User: The target is acyl carrier protein.

Target sequence: MASQLDFKELQELSAEILGIDPEQVQMDKSFQRDLAADSLDLVELIAAIEDKYDVELPDEELEKMKTIADLWKFLEQKTAERLEA

Starting nanobody, numbered sequentially along the chain: DVQLVESGGGLVQAGGSLRVSCAASGRTSSVKTTGWFRQAPGKEREFVAAIVPGLGTTYYADSVKGRFTISRDSAKNTVYLQMNSLKPEDTAVYYCAASRSRLAVMRGRVSSYDYWGQGTQVTVSS

Structure prediction before any mutation:
Amino acid sequence: MASQLDFKELQELSAEILGIDPEQVQMDKSFQRDLAADSLDLVELIAAIEDKYDVELPDEELEKMKTIADLWKFLEQKTAERLEA
Amino acid sequence: DVQLVESGGGLVQAGGSLRVSCAASGRTSSVKTTGWFRQAPGKEREFVAAIVPGLGTTYYADSVKGRFTISRDSAKNTVYLQMNSLKPEDTAVYYCAASRSRLAVMRGRVSSYDYWGQGTQVTVSS
């Protein structure tokens, strides 16, 4: 199912974890600046993402991850890698 | 598997400082949270502090907030606990623990941690 990425599903999961409206979760939004996520919110979100999409986000990627688009690009890359394996 | 080795324990006077270290080896990429627990004689093991690498998230027990700082040196796979303004009630064996779950950072429970070190004794004299 990882090969069938659906942005709406990512929006709904993120909104549930962060306690916000799914319509607020857009590609250009920063987790901290725009969505008001604190450090513990991000831990919870990342854990939920790893579980839902069966992926592991390396520490190096997490250090650079600031926006919804950053997360989405990682998921796209992992989906593409699985199809090529 | 994952091995954890604590070091840096010792005897220190009240008001003093001490830094303990936890070196991780083995399959360290599976470690998502590293924490410190402590156990005083006759008491249950209690949470002290935890850190999530990558995100840098830290969490502290109320009894140590403002006095203890947890940090990580990713190049050495080593987590430190800097203990300042030490009190006799901080006397305990300090255990390093590691979890495969990032959520362990916010739970503060022994059951959330998968790997444990042997402990290092910290004694604070009055």
């Amino acid at each position: 199912m990882a090969s069938q990425l659906d942005f709406k599903e990512l929006q709904e999961l993120s909104a549930e974890i962060l306690g916000i409206d799914p319509e607020q979760v857009q590609m250009d939004k920063s987790f901290q600046r725009d969505l008001a996520a604190d450090s513990l919110d991000l831990v919870e979100l990342i854990a939920a993402i790893e579980d839902k999409y069966d992926v592991e986000l390396p520490d190096e990627e997490l250090e650079k991850m600031k926006t919804i688009a950053d997360l989405w690009k990682f998921l796209e890359q992992k989906t593409a890698e699985r199809l090529e394996a | 598997d994952v091995q954890l080795v604590e070091s840096g324990g010792g005897l220190v006077q009240a008001g003093g400082s001490l830094r303990v270290s936890c070196a991780a080896s083995g399959r360290t990429s599976s470690v998502k949270t590293t924490g410190w627990f402590r156990q005083a004689p006759g008491k249950e093991r209690e949470f002290v502090a935890a850190i999530v690498p990558g995100l840098g998230t830290t969490y502290y027990a109320d009894s140590v907030k403002g006095r203890f700082t947890i940090s990580r040196d990713s190049a050495k796979n080593t987590v430190y606990l800097q203990m300042n303004s030490l009190k006799p009630e901080d006397t305990a064996v300090y255990y390093c623990a590691a979890s495969r779950s990032r959520l362990a950072v916010m739970r503060g429970r022994v059951s959330s941690y998968d790997y444990w070190g042997q402990g290092t004794q910290v004694t604070v004299s009055s």

All structures and binding effects here are model predictions, not experimental findings.

The first trial makes L55Y and T57V in the nanobody's CDR2. L55 rests on target V43 and L62, while T57 touches target S39 and V43 and hydrogen-bonds to S39. Should we expect the binder to improve?

Reply: No, expect a steep decline. The variant has no reliable modelled pose, so its contacts cannot explain why. The starting design remains the parent, the best design so far.

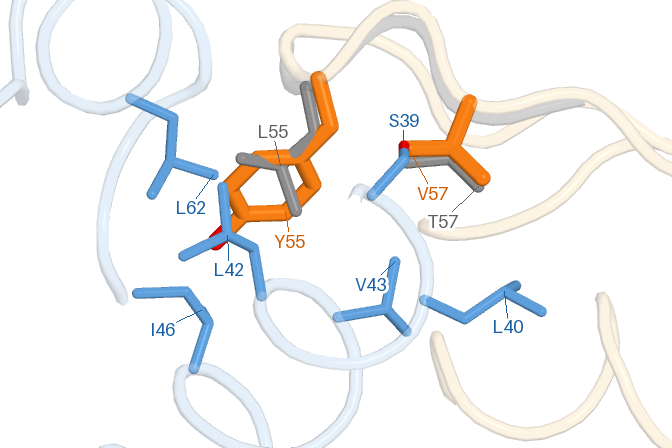
L55Y and T57V overlaid on the earlier pose near target S39, V43 and L62, with old side chains gray, new ones orange and target residues blue. These views use one predicted model apiece and draw its polar contacts as dashes; some don't hold up in repeat predictions, and the text doesn't count them.

User: In CDR3, L103 lies against target E44 and A47, and M106 against target L40 and V43. Would ordering L103S with M106Y give me a better binder?

Reply: No, a much worse one is predicted, with no dependable pose. Serine may offer too little nonpolar surface, or tyrosine too much bulk.

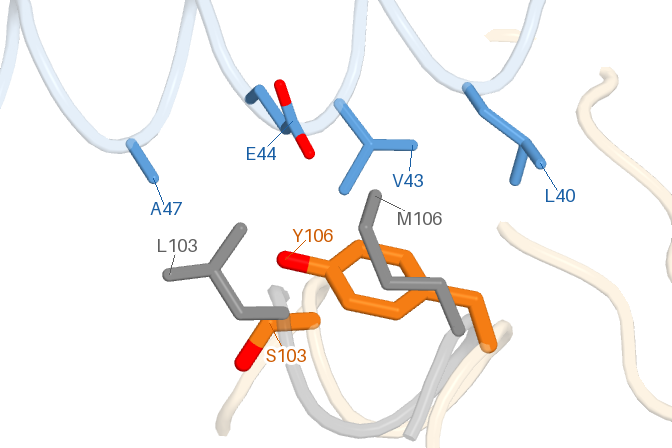
M106Y and L103S beside target L40, V43, E44 and A47.

User: K32, in CDR1, forms a salt bridge with target E56, and L55 covers target V43 and L62. Should K32H with L55A be considered a gain-of-binding variant?

Reply: No, it is predicted to lose binding. H32 hydrogen-bonds to target D59 instead, and A55 only grazes its neighbours. Losing the charge pair, the hydrophobic filling or both could account for it.

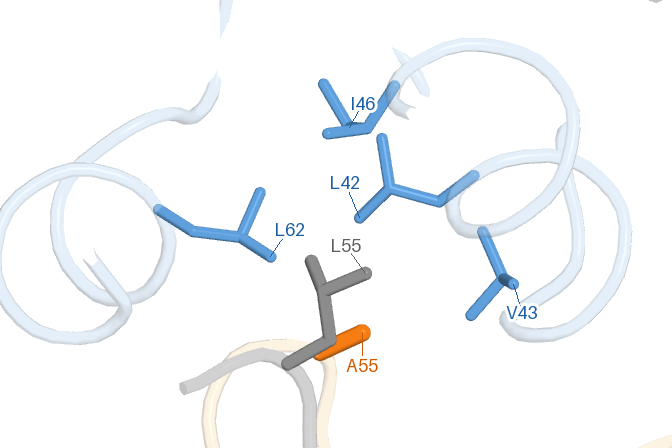
L55A near target L42, V43, I46 and L62.

User: P53, in CDR2, sits against target D59, while V110, in CDR3, makes no lasting contact. Is binding worse or better with P53G and V110P?

Reply: Neither; predicted binding is about unchanged, so the parent stays. G53 hardly reaches D59, and P110 remains off the interface. Nanobody L55 and T57 pick up target L42 and L40, but T57 loses a hydrogen bond and K32 some packing, which may cancel the gains.

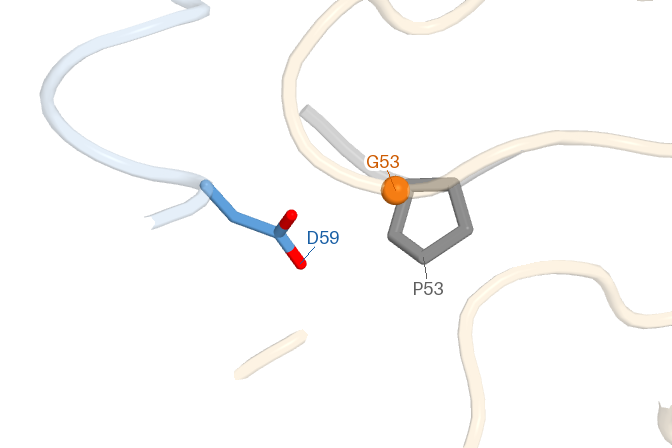
P53G beside target D59.

User: Next to P53, G54 brushes target D59, L62 and E63. Do P53R and G54N make this a better or a worse binder?

Reply: A far worse binder, by prediction, and one that cannot be placed with confidence. This stretch of loop may have little room for larger side chains.

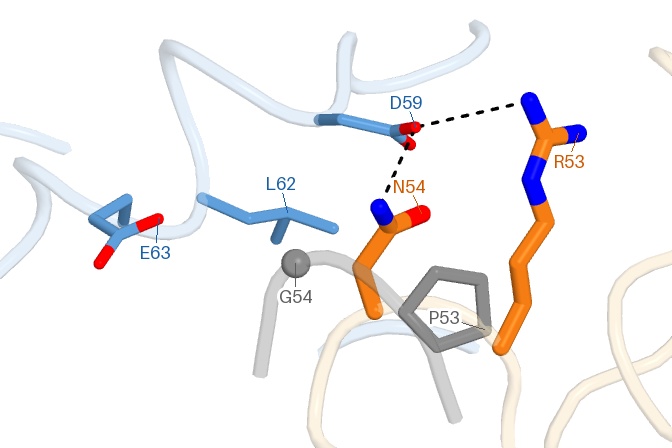
G54N and P53R near target D59, L62 and E63.

User: Another trial pairs P53G, at the target D59 contact, with G108P, at a CDR3 position with no stable contact. If built, would it beat the parent?

Reply: Most likely, yes, and it becomes the parent. P108 makes no stable contact either, and L55 and T57 again add target L42 and L40. Since P53G with V110P was neutral, the choice of proline site seems to matter, perhaps through the shape of CDR3.

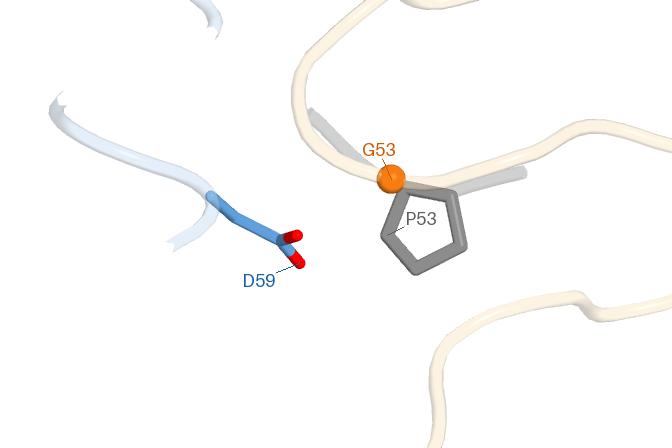
P53G next to target D59.

User: Now L55 touches target L42, V43 and L62, and T57 touches target S39, L40 and V43, hydrogen-bonding to the S39 backbone. If we introduce L55Y and T57V here, should we expect improvement?

Reply: No, expect a decline. Y55 lies on target L42, I46 and L62 and bonds to the M65 backbone, while V57 gives up the hydrogen bond and L40. Those losses may outweigh the gains in this setting.

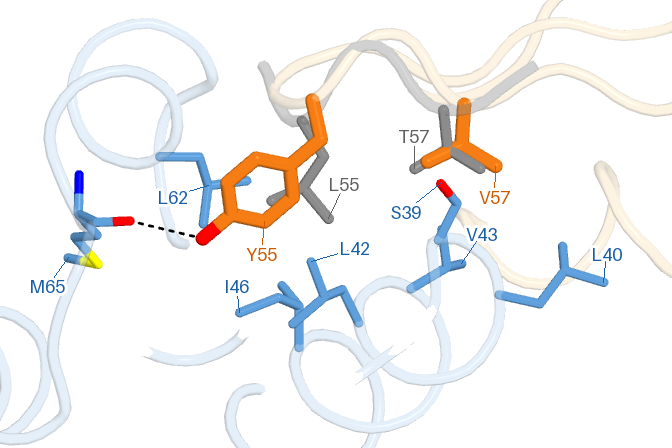
L55Y and T57V among target S39, L42, V43, I46, L62 and M65.

User: Would ordering T57V with L103V give me a better binder? T57 has that bond to target S39, and L103 covers target E44 and A47.

Reply: No, a worse one is predicted. V57 keeps S39 and V43 without the bond, and V103 barely reaches target V43 and A47. Valine may be too short for position 103, though neither mutation is isolated.

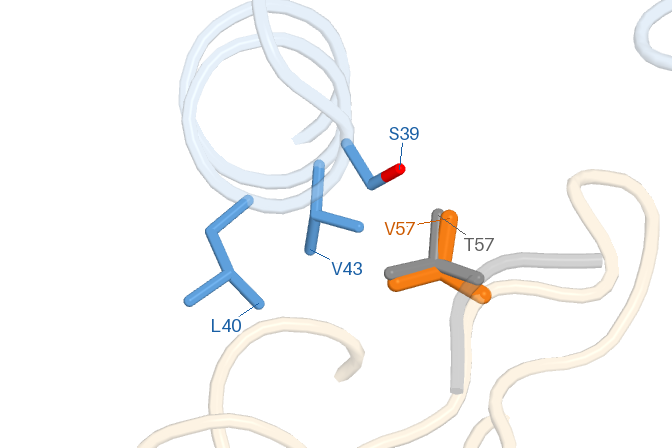
T57V beside target S39, L40 and V43.

User: G54 skims target D59, L62 and E63, and L55 sits on target L42, V43 and L62. Is G54N with L55M a gain-of-binding variant?

Reply: No, it is predicted to lose heavily, with no trustworthy pose. Both variants carrying G54N fare this way, suggesting the loop needs glycine there, although each includes another mutation.

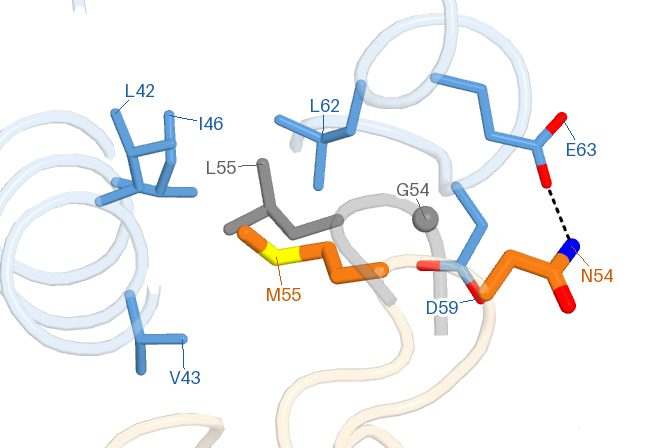
L55M and G54N near target L42, V43, D59, L62 and E63.

User: T57 still bonds to target S39, and S99, in CDR3, has no regular target contact. Is binding worse or better with T57V and S99A?

Reply: Better, in the prediction, and both mutations carry forward. V57 lies on target S39 and V43, A99 stays off the interface, and nanobody R102 gains target L62. The S39 bond is evidently dispensable here. Alanine may settle CDR3 indirectly, but the contacts do not establish that.

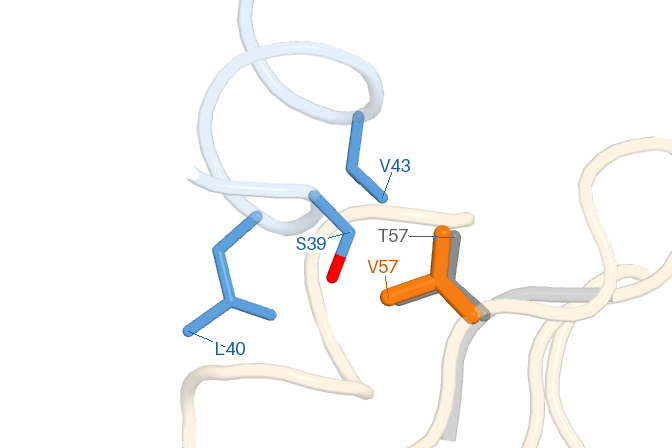
T57V against target S39, L40 and V43.

User: In this parent, CDR2's V52 just grazes target V43, and L55 touches target L42, V43 and I46. Do V52T and L55Y make a better or a worse binder?

Reply: A better binder is predicted, and it becomes the parent. T52 still grazes V43. Y55 spans target L42, I46 and L62 and hydrogen-bonds to the M65 backbone, while the G54 backbone bonds to target D59. The ring plausibly suits this hydrophobic patch, but its earlier declines suggest that the benefit depends on the surrounding nanobody residues.

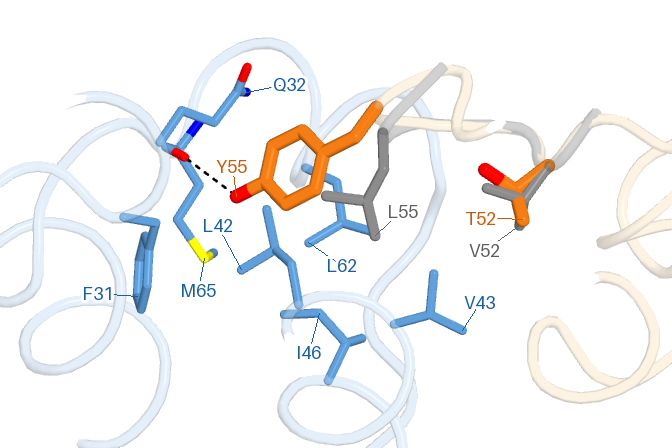
L55Y and V52T near target L42, V43, I46, L62 and M65.

User: G54 now has that backbone bond to target D59, and L103 still meets target E44 and A47. Would G54E with L103K beat the parent?

Reply: Probably not; it is expected to fall far short, with no credible pose. Glutamate could crowd the loop and repel target D59 and E63, and lysine may replace leucine's packing poorly despite the acids nearby.

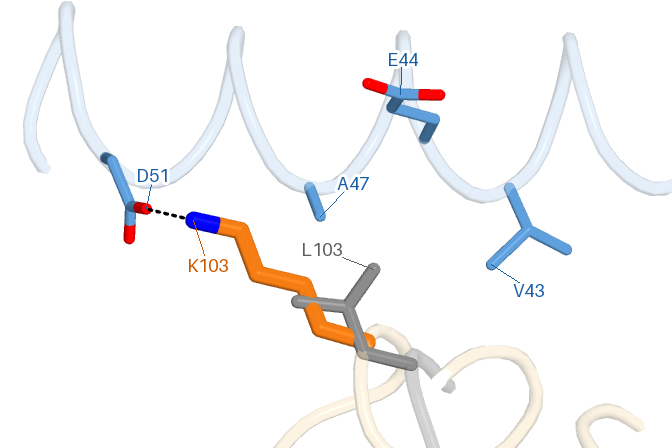
L103K near target V43, E44, A47 and D51.

User: V31, in CDR1, lightly touches target D59, and V105, in CDR3, presses on target V43. Should we expect improvement from V31R and V105I?

Reply: No, expect a large decline. R31 finds no lasting partner, I105 keeps V43, and nanobody Y59 loses target L40. These modest shifts do not explain so big a drop.

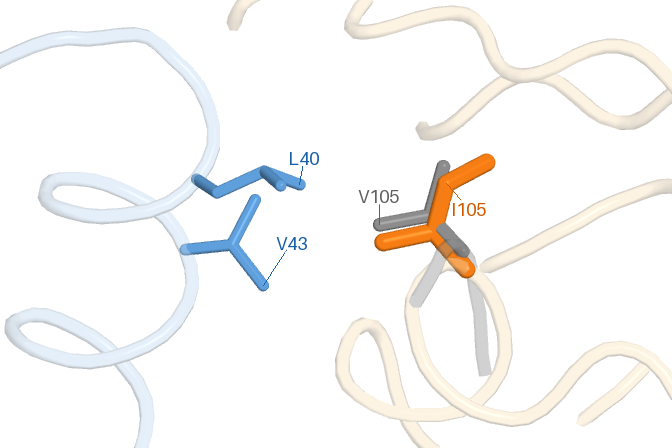
V105I beside target L40 and V43.

User: T52 skims target V43, and Y55 covers target L42, I46 and L62 while bonding to M65. Would ordering T52N with Y55W give me a better binder?

Reply: No, the prediction is a worse one. N52 still skims V43. W55 adds packing on target F31 and M65 and a bond to the L62 backbone, while nanobody R102 trades target L62 for I46. More contacts need not mean a better fit: tryptophan may be oversized, or asparagine may disturb the loop.

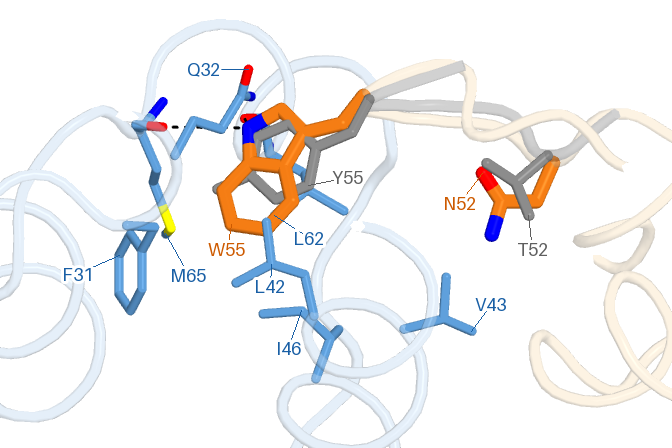
Y55W and T52N near target F31, L42, V43, I46, L62 and M65.

User: K32 pairs with target E56, and L103 rests on target E44 and A47. Does K32L with L103S count as a gain-of-binding variant?

Reply: No, a large loss is predicted. L32 only brushes target D59, S103 only brushes target V43, and nanobody R102 loses target L62. Removing a salt bridge and a nonpolar contact together is the likely cost.

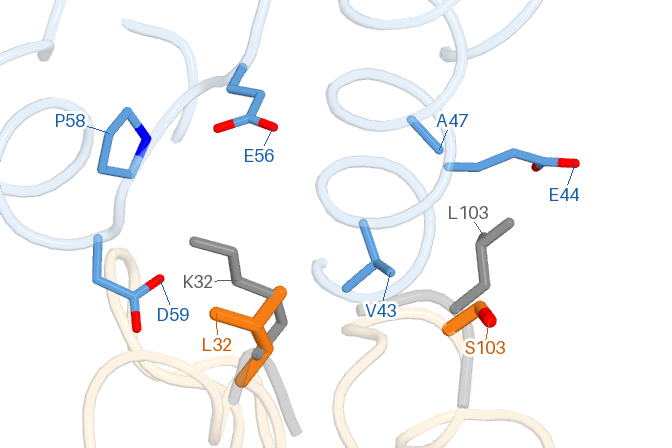
L103S and K32L near target V43, E44, A47, E56 and D59.

User: R102, in CDR3, forms salt bridges with target E50 and D59, bonds to the L57 backbone and touches L62. M106 covers target L40, V43 and E44. Is binding worse or better with R102Y and M106L?

Reply: Much worse, as modelled. Y102 packs against target I46, E50 and L62 and hydrogen-bonds to L57 and D59, but cannot form salt bridges. L106 loses E44, and nanobody Y59 and L103 also shed contacts. This acidic region probably favors a positive charge, though M106L may contribute.

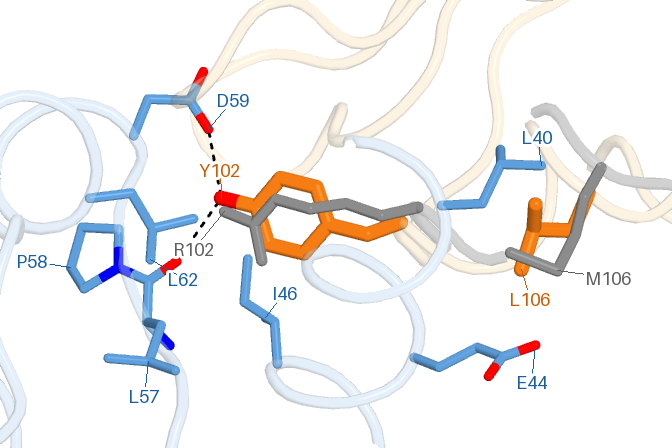
R102Y and M106L among target L40, E44, I46, L57, D59 and L62.

User: G53 scarcely touches target D59, while Y55 holds target L42, I46, L62 and the M65 backbone. Do G53W and Y55L make a better or a worse binder?

Reply: A worse one is expected. W53 only grazes target D59 and E63, and L55 exchanges L62 and the M65 bond for V43. Nanobody S74 gains a bond to E63, apparently too little to offset the missing ring or the added bulk.

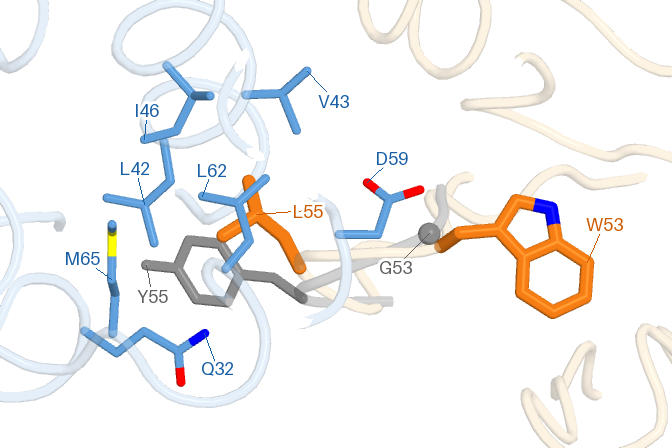
Y55L and G53W near target L42, V43, I46, D59, L62 and M65.

User: With K32 bridging to target E56 and G53 just reaching target D59, would K32R plus G53R beat the parent?

Reply: Probably not; it is predicted to fall well short, and its pose is uncertain. Both variants with R53 fare this way, hinting that fit matters more there than complementary charge. K32R cannot be judged separately.

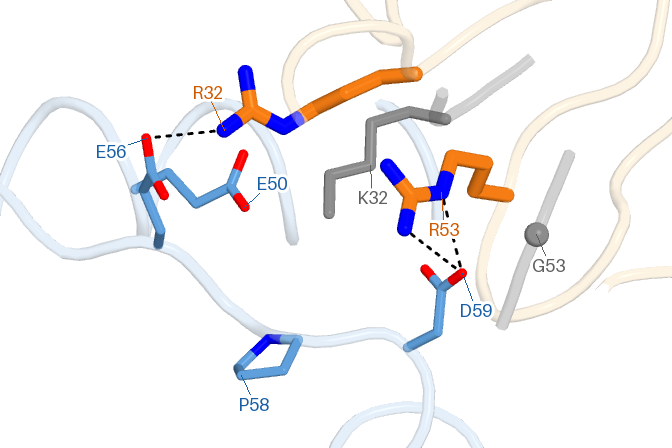
K32R and G53R near target E50, E56, P58 and D59.

User: Y55 packs on target L42, I46 and L62 and bonds to M65, while P108 has no steady contact. If we introduce Y55F and P108G, should we expect improvement?

Reply: No, expect no meaningful change, so the parent stays. F55 keeps that packing and touches M65 without the hydrogen bond, and G108 remains off the interface. The ring seems to matter more than its hydroxyl, and the proline looks dispensable here, unless the two effects cancel.

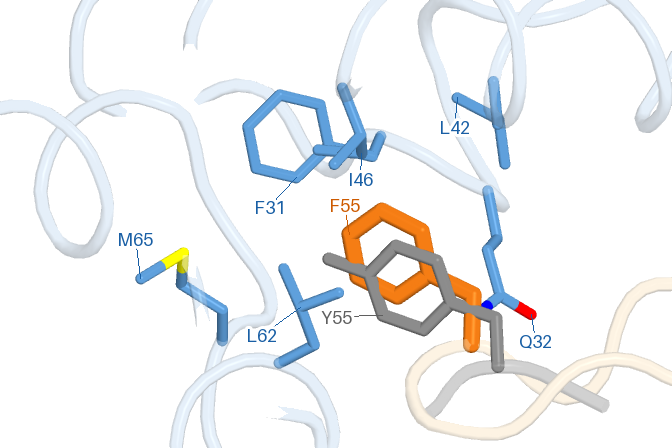
Y55F among target F31, L42, I46, L62 and M65.

User: Which design is best overall, and what does this target want from a binder?

Reply: The best carries V52T, P53G, L55Y, T57V, S99A and G108P. It is predicted to bind far better than the start, with a confidently modelled interface.

Final sequence: DVQLVESGGGLVQAGGSLRVSCAASGRTSSVKTTGWFRQAPGKEREFVAAITGGYGVTYYADSVKGRFTISRDSAKNTVYLQMNSLKPEDTAVYYCAAARSRLAVMRPRVSSYDYWGQGTQVTVSS

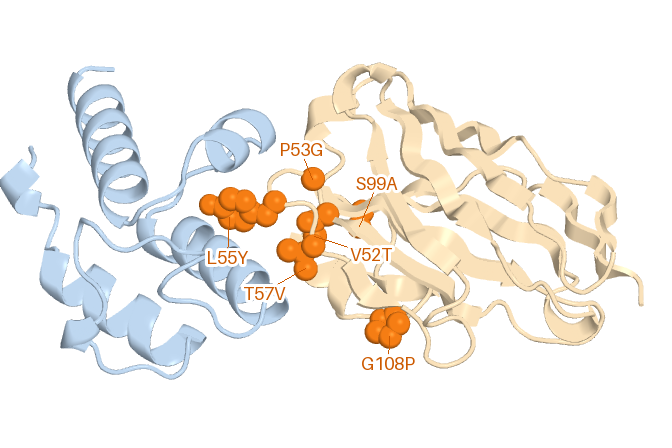
The whole final complex, with the target pale blue, the nanobody pale orange and side chains that differ from the start as orange spheres.

The predictions favor hydrophobic coverage of the target's helices, flanked by positive charge. In this framework, nanobody position 55 suits tyrosine or phenylalanine against target L42, I46 and L62. V57, Y59, V105 and M106 together cover target L40 and V43, and position 103 appears to need leucine's reach toward target E44 and A47. Nanobody R102 pairs with target E50 and D59, and K32 with target E56. Glycines at 53 and 54 seem to let the CDR2 backbone approach target D59.

The predictions argue against large side chains at 53 or 54, short or polar ones at 103, and giving up the charges at 32 or 102. Because the mutations come in pairs, these preferences are inferences, and one that suits this nanobody may not suit a close relative.